# Nanobody mutations at the interface with a nuclear transport factor 2 family protein

The target was a nuclear transport factor 2 family protein from Bacteroidota.

Target sequence: MNKMKILTIVLLSLLSCKLSAQQQDKELIKQTIEIYFDGWMTGDTSKIGKVMHSTCNLKTIKENEVVVIDRKSYLSRFKLRPKLENSFGRLISINVTGRTASAKCEIEIPERIFTDYFNMMKLNDEWYIVDKISTNILKIK

Starting nanobody, numbered sequentially rather than by an antibody scheme: QLQLVESGGGLVQAGGSMRLSCAASRNIFLDTMGWHRQAPGKQRELVAKIIDDIITYADSVKGRFTISRDNTKNTVYLQMNSLKVEDTAVYYCAATDPLVGADYWGQGTQVTVSS

Predicted complex (target, then binder):
């Protein structure tokens, strides 16, 4: 094989490794978010707390102001419950750069759709939610 | 979690007034708050609710009842004026936490309007 064919094979192999690593990170992020969805729908703070980093705050808008809810206050709002019926978590998009990512998520329950934007970081080979902004809308009946 | 405790119910004469209170176990700044009632043999019905700054009343109480809240005291009120025998029911405080999609109910307080 001449030097140009060897360089082409090496470059294609490096590209394939990068694409596989990025796909592996997207799958790991999906697993983290699925734990969040399950914890949210069952009120299981051990699951939600596992994937929300200790620095994570939730922010939302009320009356044209930003309201900040820290992780402890957010978790204290949950109570264990039967898994919500007719409810679904959806991962809409993931963007990964190195050990950082963003994700857009929805949780749909019968009356409302919640939209969450997560900022995420990979720490010790696990992905965590380190910031959340959220809103919800009433569904049209 | 959110716990709601109603108070202020009791016996009142028709044409009288009564104020119900609902104490919340945490701040309720973000929550949708409301009052429902259940008369004997009837289904629970909405009386009044506050969503953000929008207040909604049942037609049967409009003009007679006023819902309000004091977020500094974590308390919701229902001022009931011009009471009728038909207003006799157990009154329940209700909340919806918009962050976790959960509904909470108090244990209720009896209101009895005598003729």
């Amino acid at each position: 094989m001449n030097k140009m064919k060897i360089l082409t094979i090496v470059l294609l192999s490096l590209l394939s490794c990068k694409l596989s690593a990025q796909q592996q990170d997207k799958e790991l992020i999906k697993q983290t978010i699925e734990i969040y969805f399950d914890g949210w729908m069952t009120g299981d703070t051990s699951k939600i707390g596992k994937v929300m980093h200790s620095t994570c705050n939730l922010k939302t808008i009320k009356e044209n102001e930003v309201v900040v809810i820290d992780r402890k206050s957010y978790l204290s709002r949950f109570k264990l419950r039967p898994k919500l019926e007719n409810s679904f978590g959806r991962l809409i998009s993931i963007n990964v750069t190195g050990r950082t990512a963003s994700a857009k998520c929805e949780i749909e329950i019968p009356e409302r759709i919640f939209t969450d934007y997560f900022n995420m970081m990979k720490l010790n080979d696990e992905w965590y939610i380190v910031d959340k902004i959220s809103t919800n809308i009433l569904k049209i009946k | 979690q959110l716990q709601l405790v109603e108070s202020g119910g009791g016996l009142v004469q028709a044409g009288g007034s009564m104020r119900l209170s609902c104490a919340a176990s945490r701040n309720i700044f973000l929550d949708t708050m409301g009052w429902h009632r259940q008369a004997p043999g009837k289904q629970r019905e909405l009386v009044a609710k506050i969503i953000d700054d929008i207040i909604t009343y049942a037609d049967s109480v409009k003009g007679r009842f006023t819902i309000s809240r004091d977020n500094t005291k974590n308390t919701v009120y229902l001022q009931m004026n011009s009471l009728k025998v038909e207003d006799t029911a157990v009154y329940y405080c209700a909340a919806t936490d918009p962050l976790v999609g959960a509904d909470y109910w108090g244990q209720g307080t009896q209101v009895t309007v005598s003729s």

All structures and binding outcomes described here were predicted by a model, and none was measured experimentally.

## The binder loops around target Arg77

The first mutant, combining Leu30→Val in the binder's CDR1 with Asp97→Tyr and Tyr104→Asp in CDR3, was predicted to bind far more loosely than the starting nanobody, which remained the working design. Leu30 had rested on the target's strands at Thr60, Lys62, Val67 and Ile69. Asp97 had formed a salt bridge with target Arg77, and Tyr104 a hydrogen bond to that residue's backbone. The mutant could not be placed reliably, so its contacts were unknown.

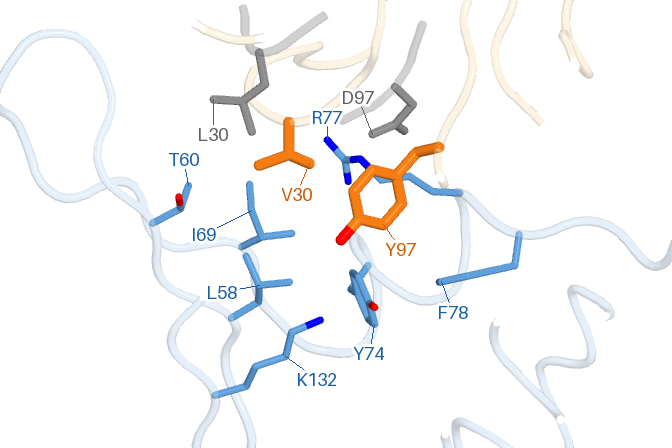
Leu30→Val and Asp97→Tyr near target Thr60, Ile69 and Arg77, with old side chains in gray, new ones in orange and target residues in blue. These views use one predicted model apiece and draw its polar contacts as dashes; a bond that most other predictions lack is treated as absent in the text.

Next, Arg26→Asp, Leu99→Met and Tyr104→Thr sharply lowered predicted binding and were discarded. Asp26 removed a positive charge near target Arg77. However, Met99 traded leucine's packing on target Ile69, Tyr74 and Arg77 for Leu58, and Thr104 lost the hydrogen bond to Arg77. These losses may have outweighed any relief of repulsion.

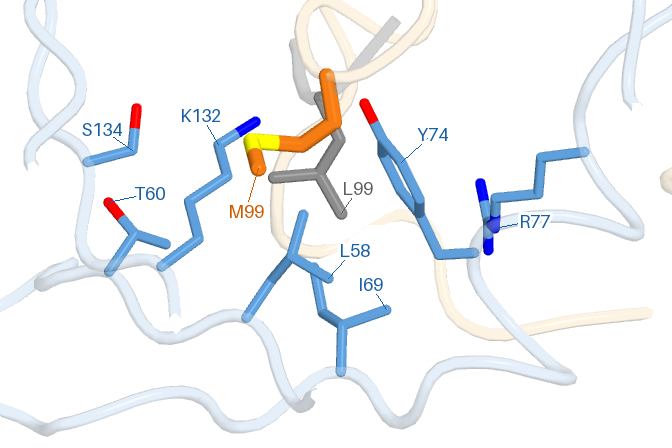
Leu99→Met among target Leu58, Ile69, Tyr74 and Arg77.

According to the model, Asp97→Leu, Leu99→Ile and Val100→Trp, all in CDR3, likely diminished binding greatly, and the working design was unchanged. No dependable pose emerged. Leucine could not reproduce the salt bridge of Asp97, and tryptophan was perhaps too large for the place Val100 had occupied against target Arg77 and Phe78.

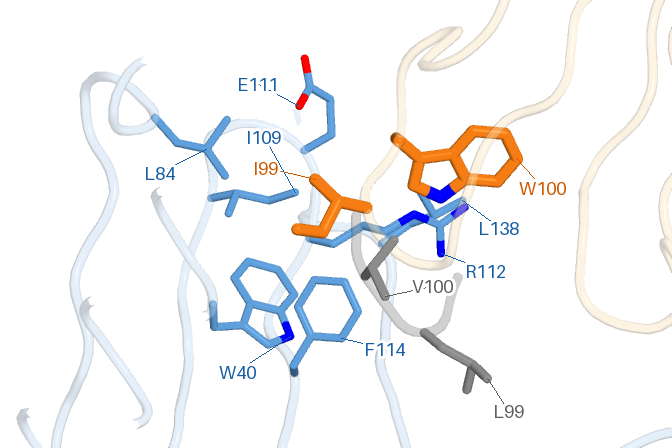
Leu99→Ile and Val100→Trp laid onto the earlier design's pose, near target Trp40, Ile109 and Phe114.

## Target Arg112 and the CDR3 contact surface

Carrying Ile51→Val in CDR2 and Pro98→Val in CDR3, the modelled complex appeared more stable, and this mutant became the working design. Val51 packed against target Leu138, whereas isoleucine had made no consistent contact. Pro98 had only grazed target Phe114 and Asn136, but Val98 settled against Arg112 and Phe114. The added nonpolar contact plausibly compensated for a lost salt bridge between binder Asp52 and target Lys62, although neither mutation was tested alone.

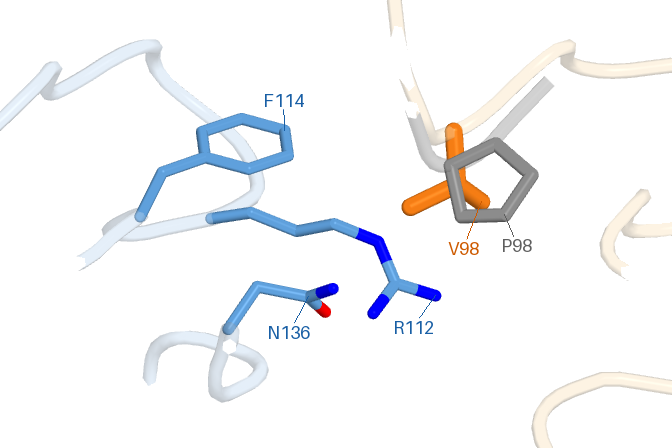
Pro98→Val beside target Arg112, Phe114 and Asn136.

Once Thr32→Glu in CDR1 and Asp97→Asn were introduced, the binder was expected to hold the target far more loosely, and neither was kept. Glu32 turned a marginal contact with target Arg112 into a salt bridge, while Asn97 touched target Arg77 without pairing charges. Because asparagine nearly matches aspartate in shape, the result suggested that the charge at position 97 mattered more than the new bridge.

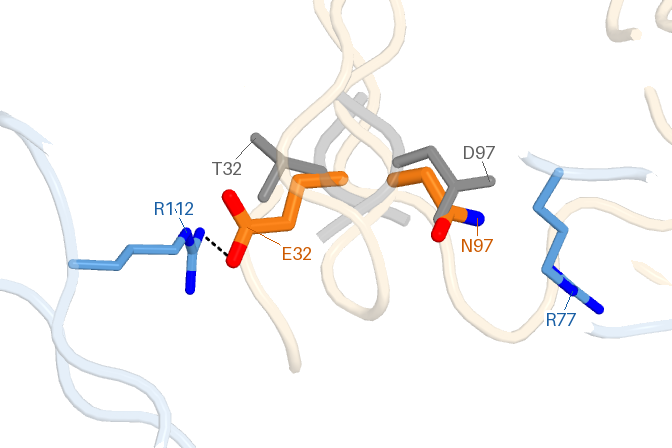
Asp97→Asn and Thr32→Glu with target Arg77 and Arg112.

The mutant with Leu99→Gln and Val100→Leu was predicted to bind much more weakly and was dropped. Leu99 had lain against target Ile69 and Arg77, and Val100 against Arg77 and Phe78. The new binding mode was uncertain, but a polar amide at 99 and a longer side chain at 100 may have suited these surfaces poorly.

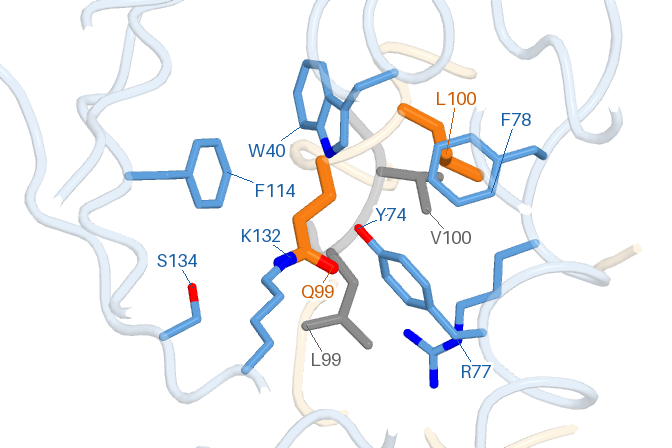
Leu99→Gln and Val100→Leu near target Trp40, Tyr74, Arg77 and Phe78.

## The loops facing target Lys62, Lys79 and Arg81

In CDR1, Arg26→Trp and Phe29→Val lowered predicted binding and were not retained. Trp26 removed the like charge near target Arg77 but scarcely met that residue. Val29 only brushed target Lys62 and Val67, without the backbone hydrogen bond that Phe29 had made to Lys62. The binder's framework Gln1 also lost its contacts with target Ser76 and Lys79.

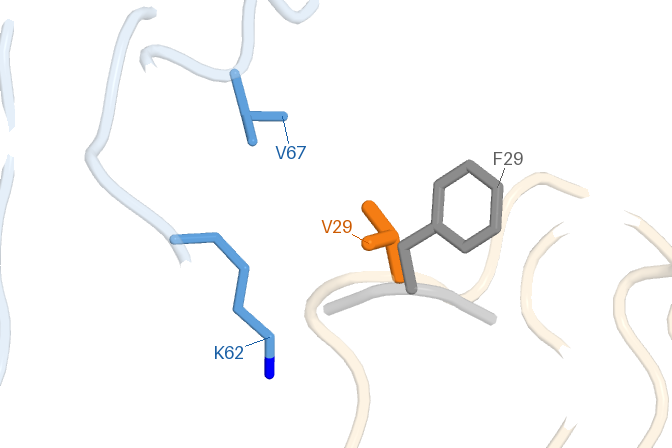
Phe29→Val beside target Lys62 and Val67.

The model indicated that Val100→Thr and Gly101→Gln in CDR3 likely enhanced binding, and both entered the working design. Threonine, shaped like valine but bearing a hydroxyl, kept the packing on target Arg77 and Phe78, reached Tyr74 and hydrogen-bonded to the Arg77 backbone. Gln101 placed a side chain against target Trp40, Ile109 and Phe114, where glycine had offered none. Both positions kept their backbone hydrogen bonds to target Arg81, and binder residues 102 to 104 gained contacts with target Lys79, although some packing was lost elsewhere.

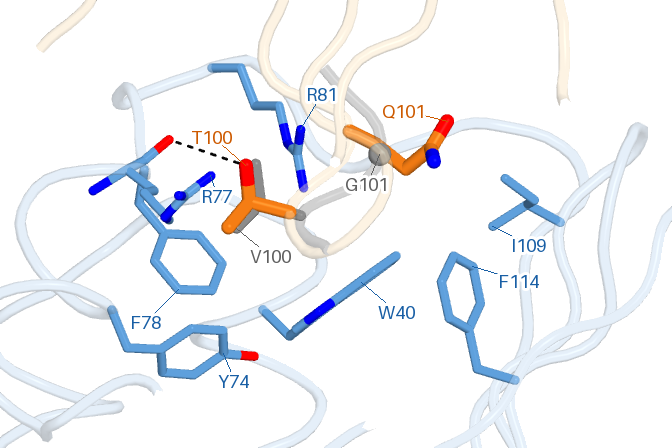
Val100→Thr and Gly101→Gln among target Trp40, Arg77, Phe78, Arg81, Ile109 and Phe114.

With Val98→Ala and Tyr104→Glu, the computed complex appeared less stable than that of the working design, which was retained. The shorter Ala98 gave up the packing on target Arg112. Glu104 formed a salt bridge with target Lys79 but lacked tyrosine's hydrogen bond to the Arg77 backbone. The new charge pair apparently did not repay these losses.

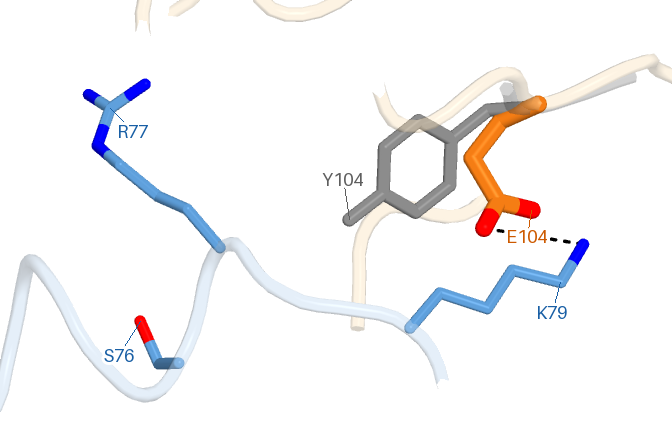
Tyr104→Glu near target Ser76, Arg77 and Lys79.

## CDR1 and CDR3 against the target's strands

Once Arg26→Asp, Phe29→Asp and Leu99→Tyr were in place, the binder was predicted to bind more loosely, and the mutant was set aside. Asp26 made no lasting contact. Asp29 paired with target Lys62 but gave up phenylalanine's packing on Glu63 and Val67, while Tyr99 reached target Thr60 and Ile69. Elsewhere, binder Leu30 and Val51 lost their packing on target Lys62 and Leu138, respectively, so the local gains may have cost some overall fit.

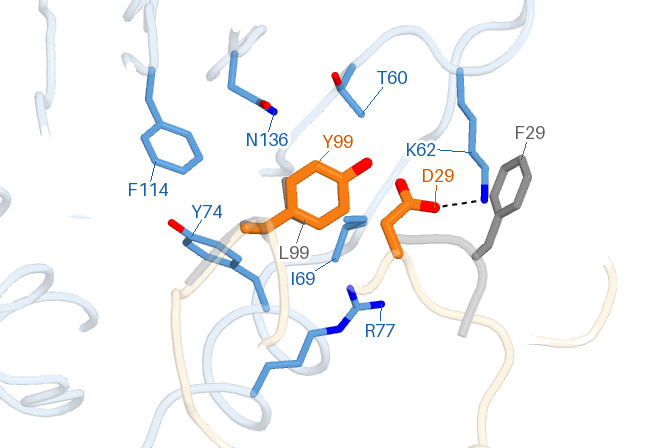
Leu99→Tyr and Phe29→Asp near target Thr60, Lys62 and Ile69.

For Phe29→Trp with Asp97→Arg, the prediction was far looser binding, and both were rejected. Phe29 had covered target Lys62, Glu63 and Val67, and Asp97 had paired with Arg77. The model found no convincing arrangement for the mutant, but reversing the charge at 97 would be expected to turn that attraction into repulsion.

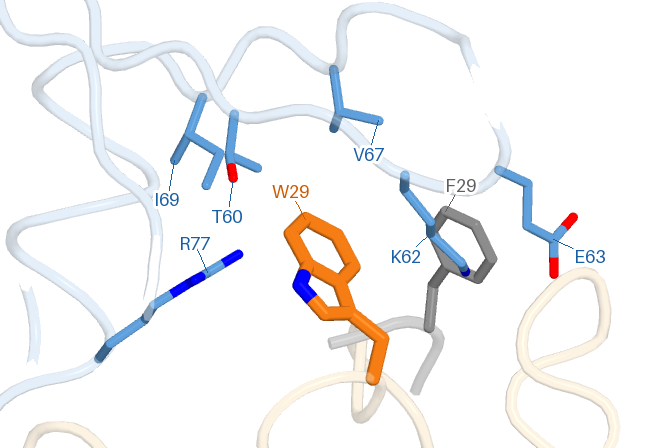
Phe29→Trp near target Lys62, Glu63 and Val67.

Together, Asp31→Trp in CDR1 and Gln101→Phe lowered computed binding greatly and were not carried forward. Trp31, like the aspartate, only skimmed target Arg77. Phe101 still met target Trp40 and Ile109 but exchanged Phe114 for Leu84 and Glu111, and binder Val98 lost its packing on target Arg112. A rigid ring may have fitted less well than flexible glutamine, though the contacts did not explain the size of the drop.

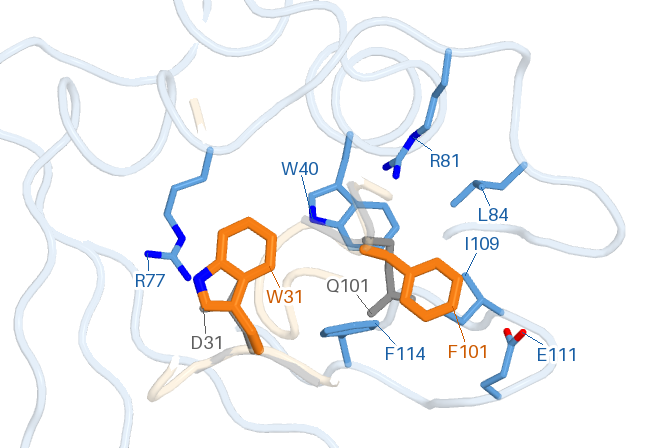
Gln101→Phe and Asp31→Trp with target Trp40, Arg77, Leu84, Ile109 and Glu111.

By the model's account, Asn27→Tyr in CDR1 and Val98→Phe likely weakened binding severely, so the working design stood. Asn27 had made only glancing contact with target Arg77, whereas Val98 had packed against Arg112. Without a trustworthy pose, crowding by the larger ring at 98 remained only a possible explanation.

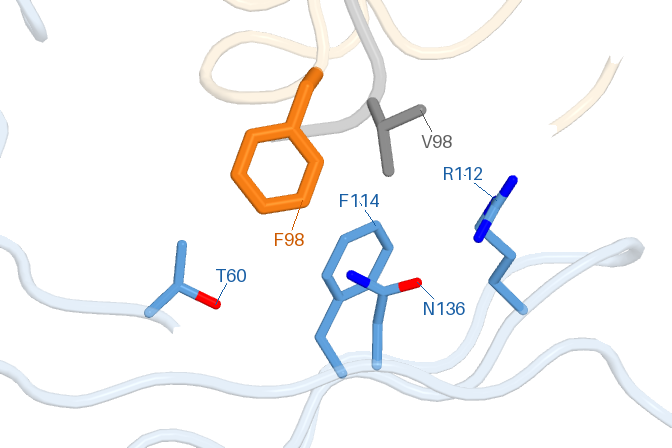
Val98→Phe laid onto the earlier design's pose, beside target Thr60, Arg112, Phe114 and Asn136.

Bearing Phe29→Leu, Leu30→Phe and Thr32→Ser in CDR1, the predicted complex appeared more stable, and this mutant became the working design. Leu30 had by then packed only on target Lys62, whereas Phe30 spanned Thr60, Lys62, Val67 and Ile69. Leu29 replaced phenylalanine's packing with a backbone hydrogen bond to Lys62, and Ser32, like threonine, hardly touched target Arg112. An aromatic ring at 30 plausibly covered the strands better, although its contribution was not isolated.

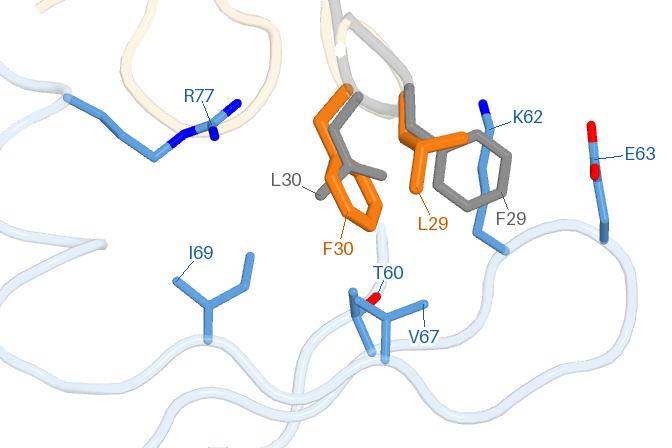
Leu30→Phe and Phe29→Leu with target Thr60, Lys62, Val67 and Ile69.

## CDR3 along target Arg77 to Arg81

Once Thr100→Leu and Gln101→Tyr were made, the binder was expected to bind far more loosely, and the pair was discarded. Leu100 added contact with target Trp40 but had no hydroxyl to bond to the Arg77 backbone. Tyr101 hydrogen-bonded to target Glu111 while leaving Trp40 and Phe114, a shift resembling that of phenylalanine at this position. Binder Leu99 also lost its backbone hydrogen bond to Trp40.

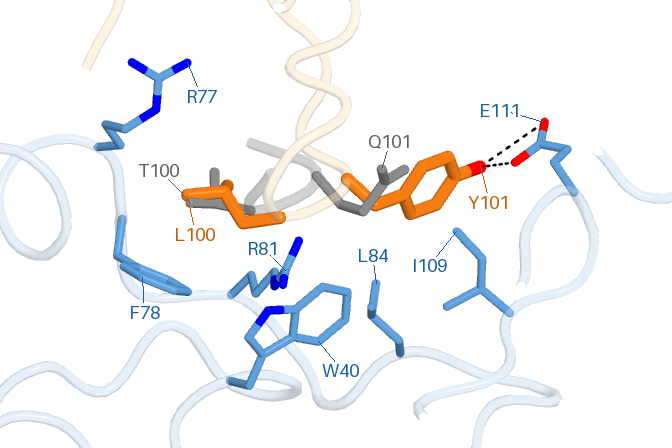
Gln101→Tyr and Thr100→Leu among target Trp40, Arg77, Leu84, Ile109 and Glu111.

The mutant with Leu99→Val and Thr100→Val was predicted to bind less tightly and was not kept. Val99 lay against target Ile69 and Tyr74 but lost the backbone hydrogen bond to Trp40 and the contact with Arg77. Val100 preserved the packing on target Arg77 and Phe78 without threonine's bond to the Arg77 backbone. Nonpolar contact seemed an inadequate substitute for these hydrogen bonds.

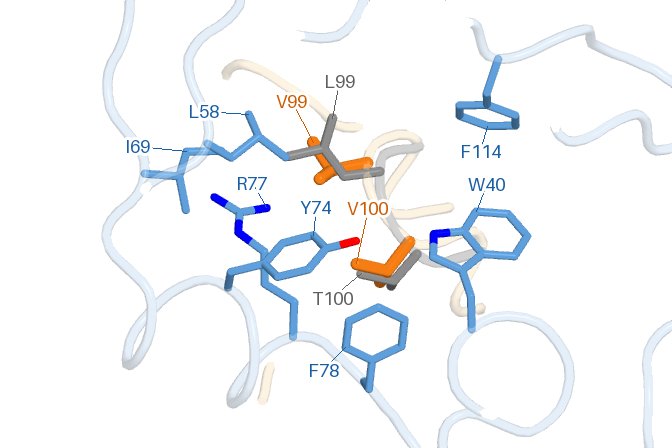
Thr100→Val and Leu99→Val near target Trp40, Ile69, Tyr74, Arg77 and Phe78.

Here, Leu29→Trp and the CDR3 mutation Ala102→Gln reduced predicted binding, leaving the working design unchanged. Trp29 merely kept the backbone hydrogen bond to target Lys62. Gln102 retained alanine's packing on target Lys79 and added hydrogen bonds to the Lys79 backbone and Arg81. However, binder Asp31 lost a salt bridge with target Arg77, and Leu99 and Thr100 lost their bonds to Trp40 and Arg77, suggesting that the loops had shifted.

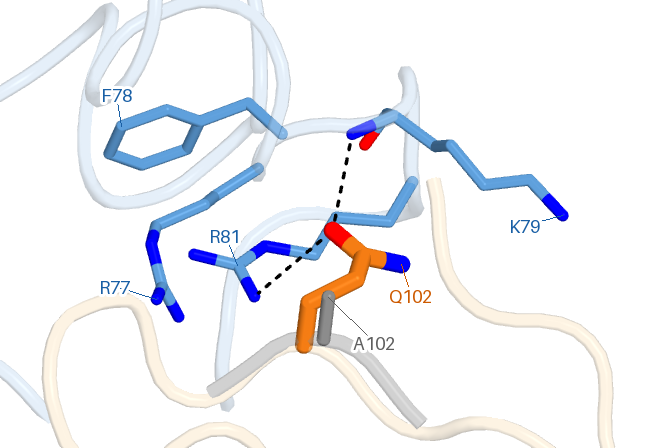
Ala102→Gln beside target Lys79 and Arg81.

Judging from the model, Asp52→Ser in CDR2 with Ala102→Trp and Tyr104→Trp likely diminished binding by a wide margin, and the mutant was dropped. Ser52 reduced a salt bridge with target Arg112 to a hydrogen bond and no longer packed on Leu138. Trp102 reached target Arg81 as well as Lys79, but Trp104 lost tyrosine's hold on Arg77 and Lys79. Binder Asp103 also lost its backbone hydrogen bond to Lys79, perhaps because its bulky neighbours displaced it.

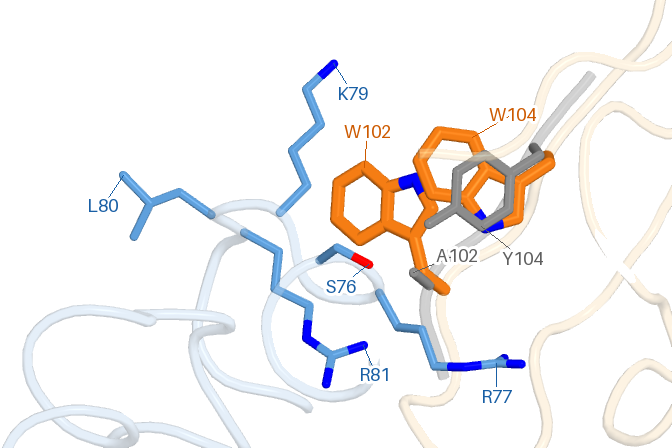
Ala102→Trp and Tyr104→Trp near target Arg77, Lys79 and Arg81.

## The interface as a whole

The best design carried Phe29→Leu, Leu30→Phe, Thr32→Ser, Ile51→Val, Pro98→Val, Val100→Thr and Gly101→Gln. It was predicted to bind far better than the starting nanobody, and its interface was modelled with confidence.

Final sequence: QLQLVESGGGLVQAGGSMRLSCAASRNILFDSMGWHRQAPGKQRELVAKIVDDIITYADSVKGRFTISRDNTKNTVYLQMNSLKVEDTAVYYCAATDVLTQADYWGQGTQVTVSS

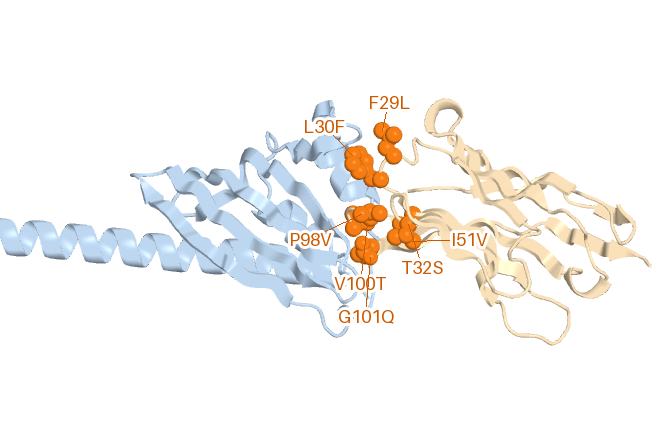
The whole final complex, with the target in pale blue, the binder in pale orange and side chains that differ from the start as orange spheres.

Because every mutant combined mutations, the preferences at single positions remained inferences. The predictions favored an interface carried mainly by CDR3 and centred on target Arg77. That residue was held by a negative charge at binder position 97, a small hydroxyl-bearing side chain at 100 and tyrosine at 104, with support from Asp31. Backbone hydrogen bonds tied the loop to target Trp40, Lys79 and Arg81.

Around this core, the predictions favored compact, nonpolar valine at binder position 98, leucine at 99, flexible glutamine at 101 against target Trp40, Ile109 and Phe114, and small alanine at 102. In CDR1 they favored leucine at 29 beside an aromatic ring at 30, which covered target Thr60, Lys62, Val67 and Ile69. In CDR2 they favored valine at 51 against target Leu138 and aspartate at 52 paired with Arg112.

The predictions argued against replacing binder Asp97, Leu99 or Tyr104, enlarging residue 100 or 102, and placing aromatic rings at 98 or 101. Neither adding a salt bridge nor removing the like charge at binder Arg26 improved predicted binding when established packing or polar contacts were lost alongside it.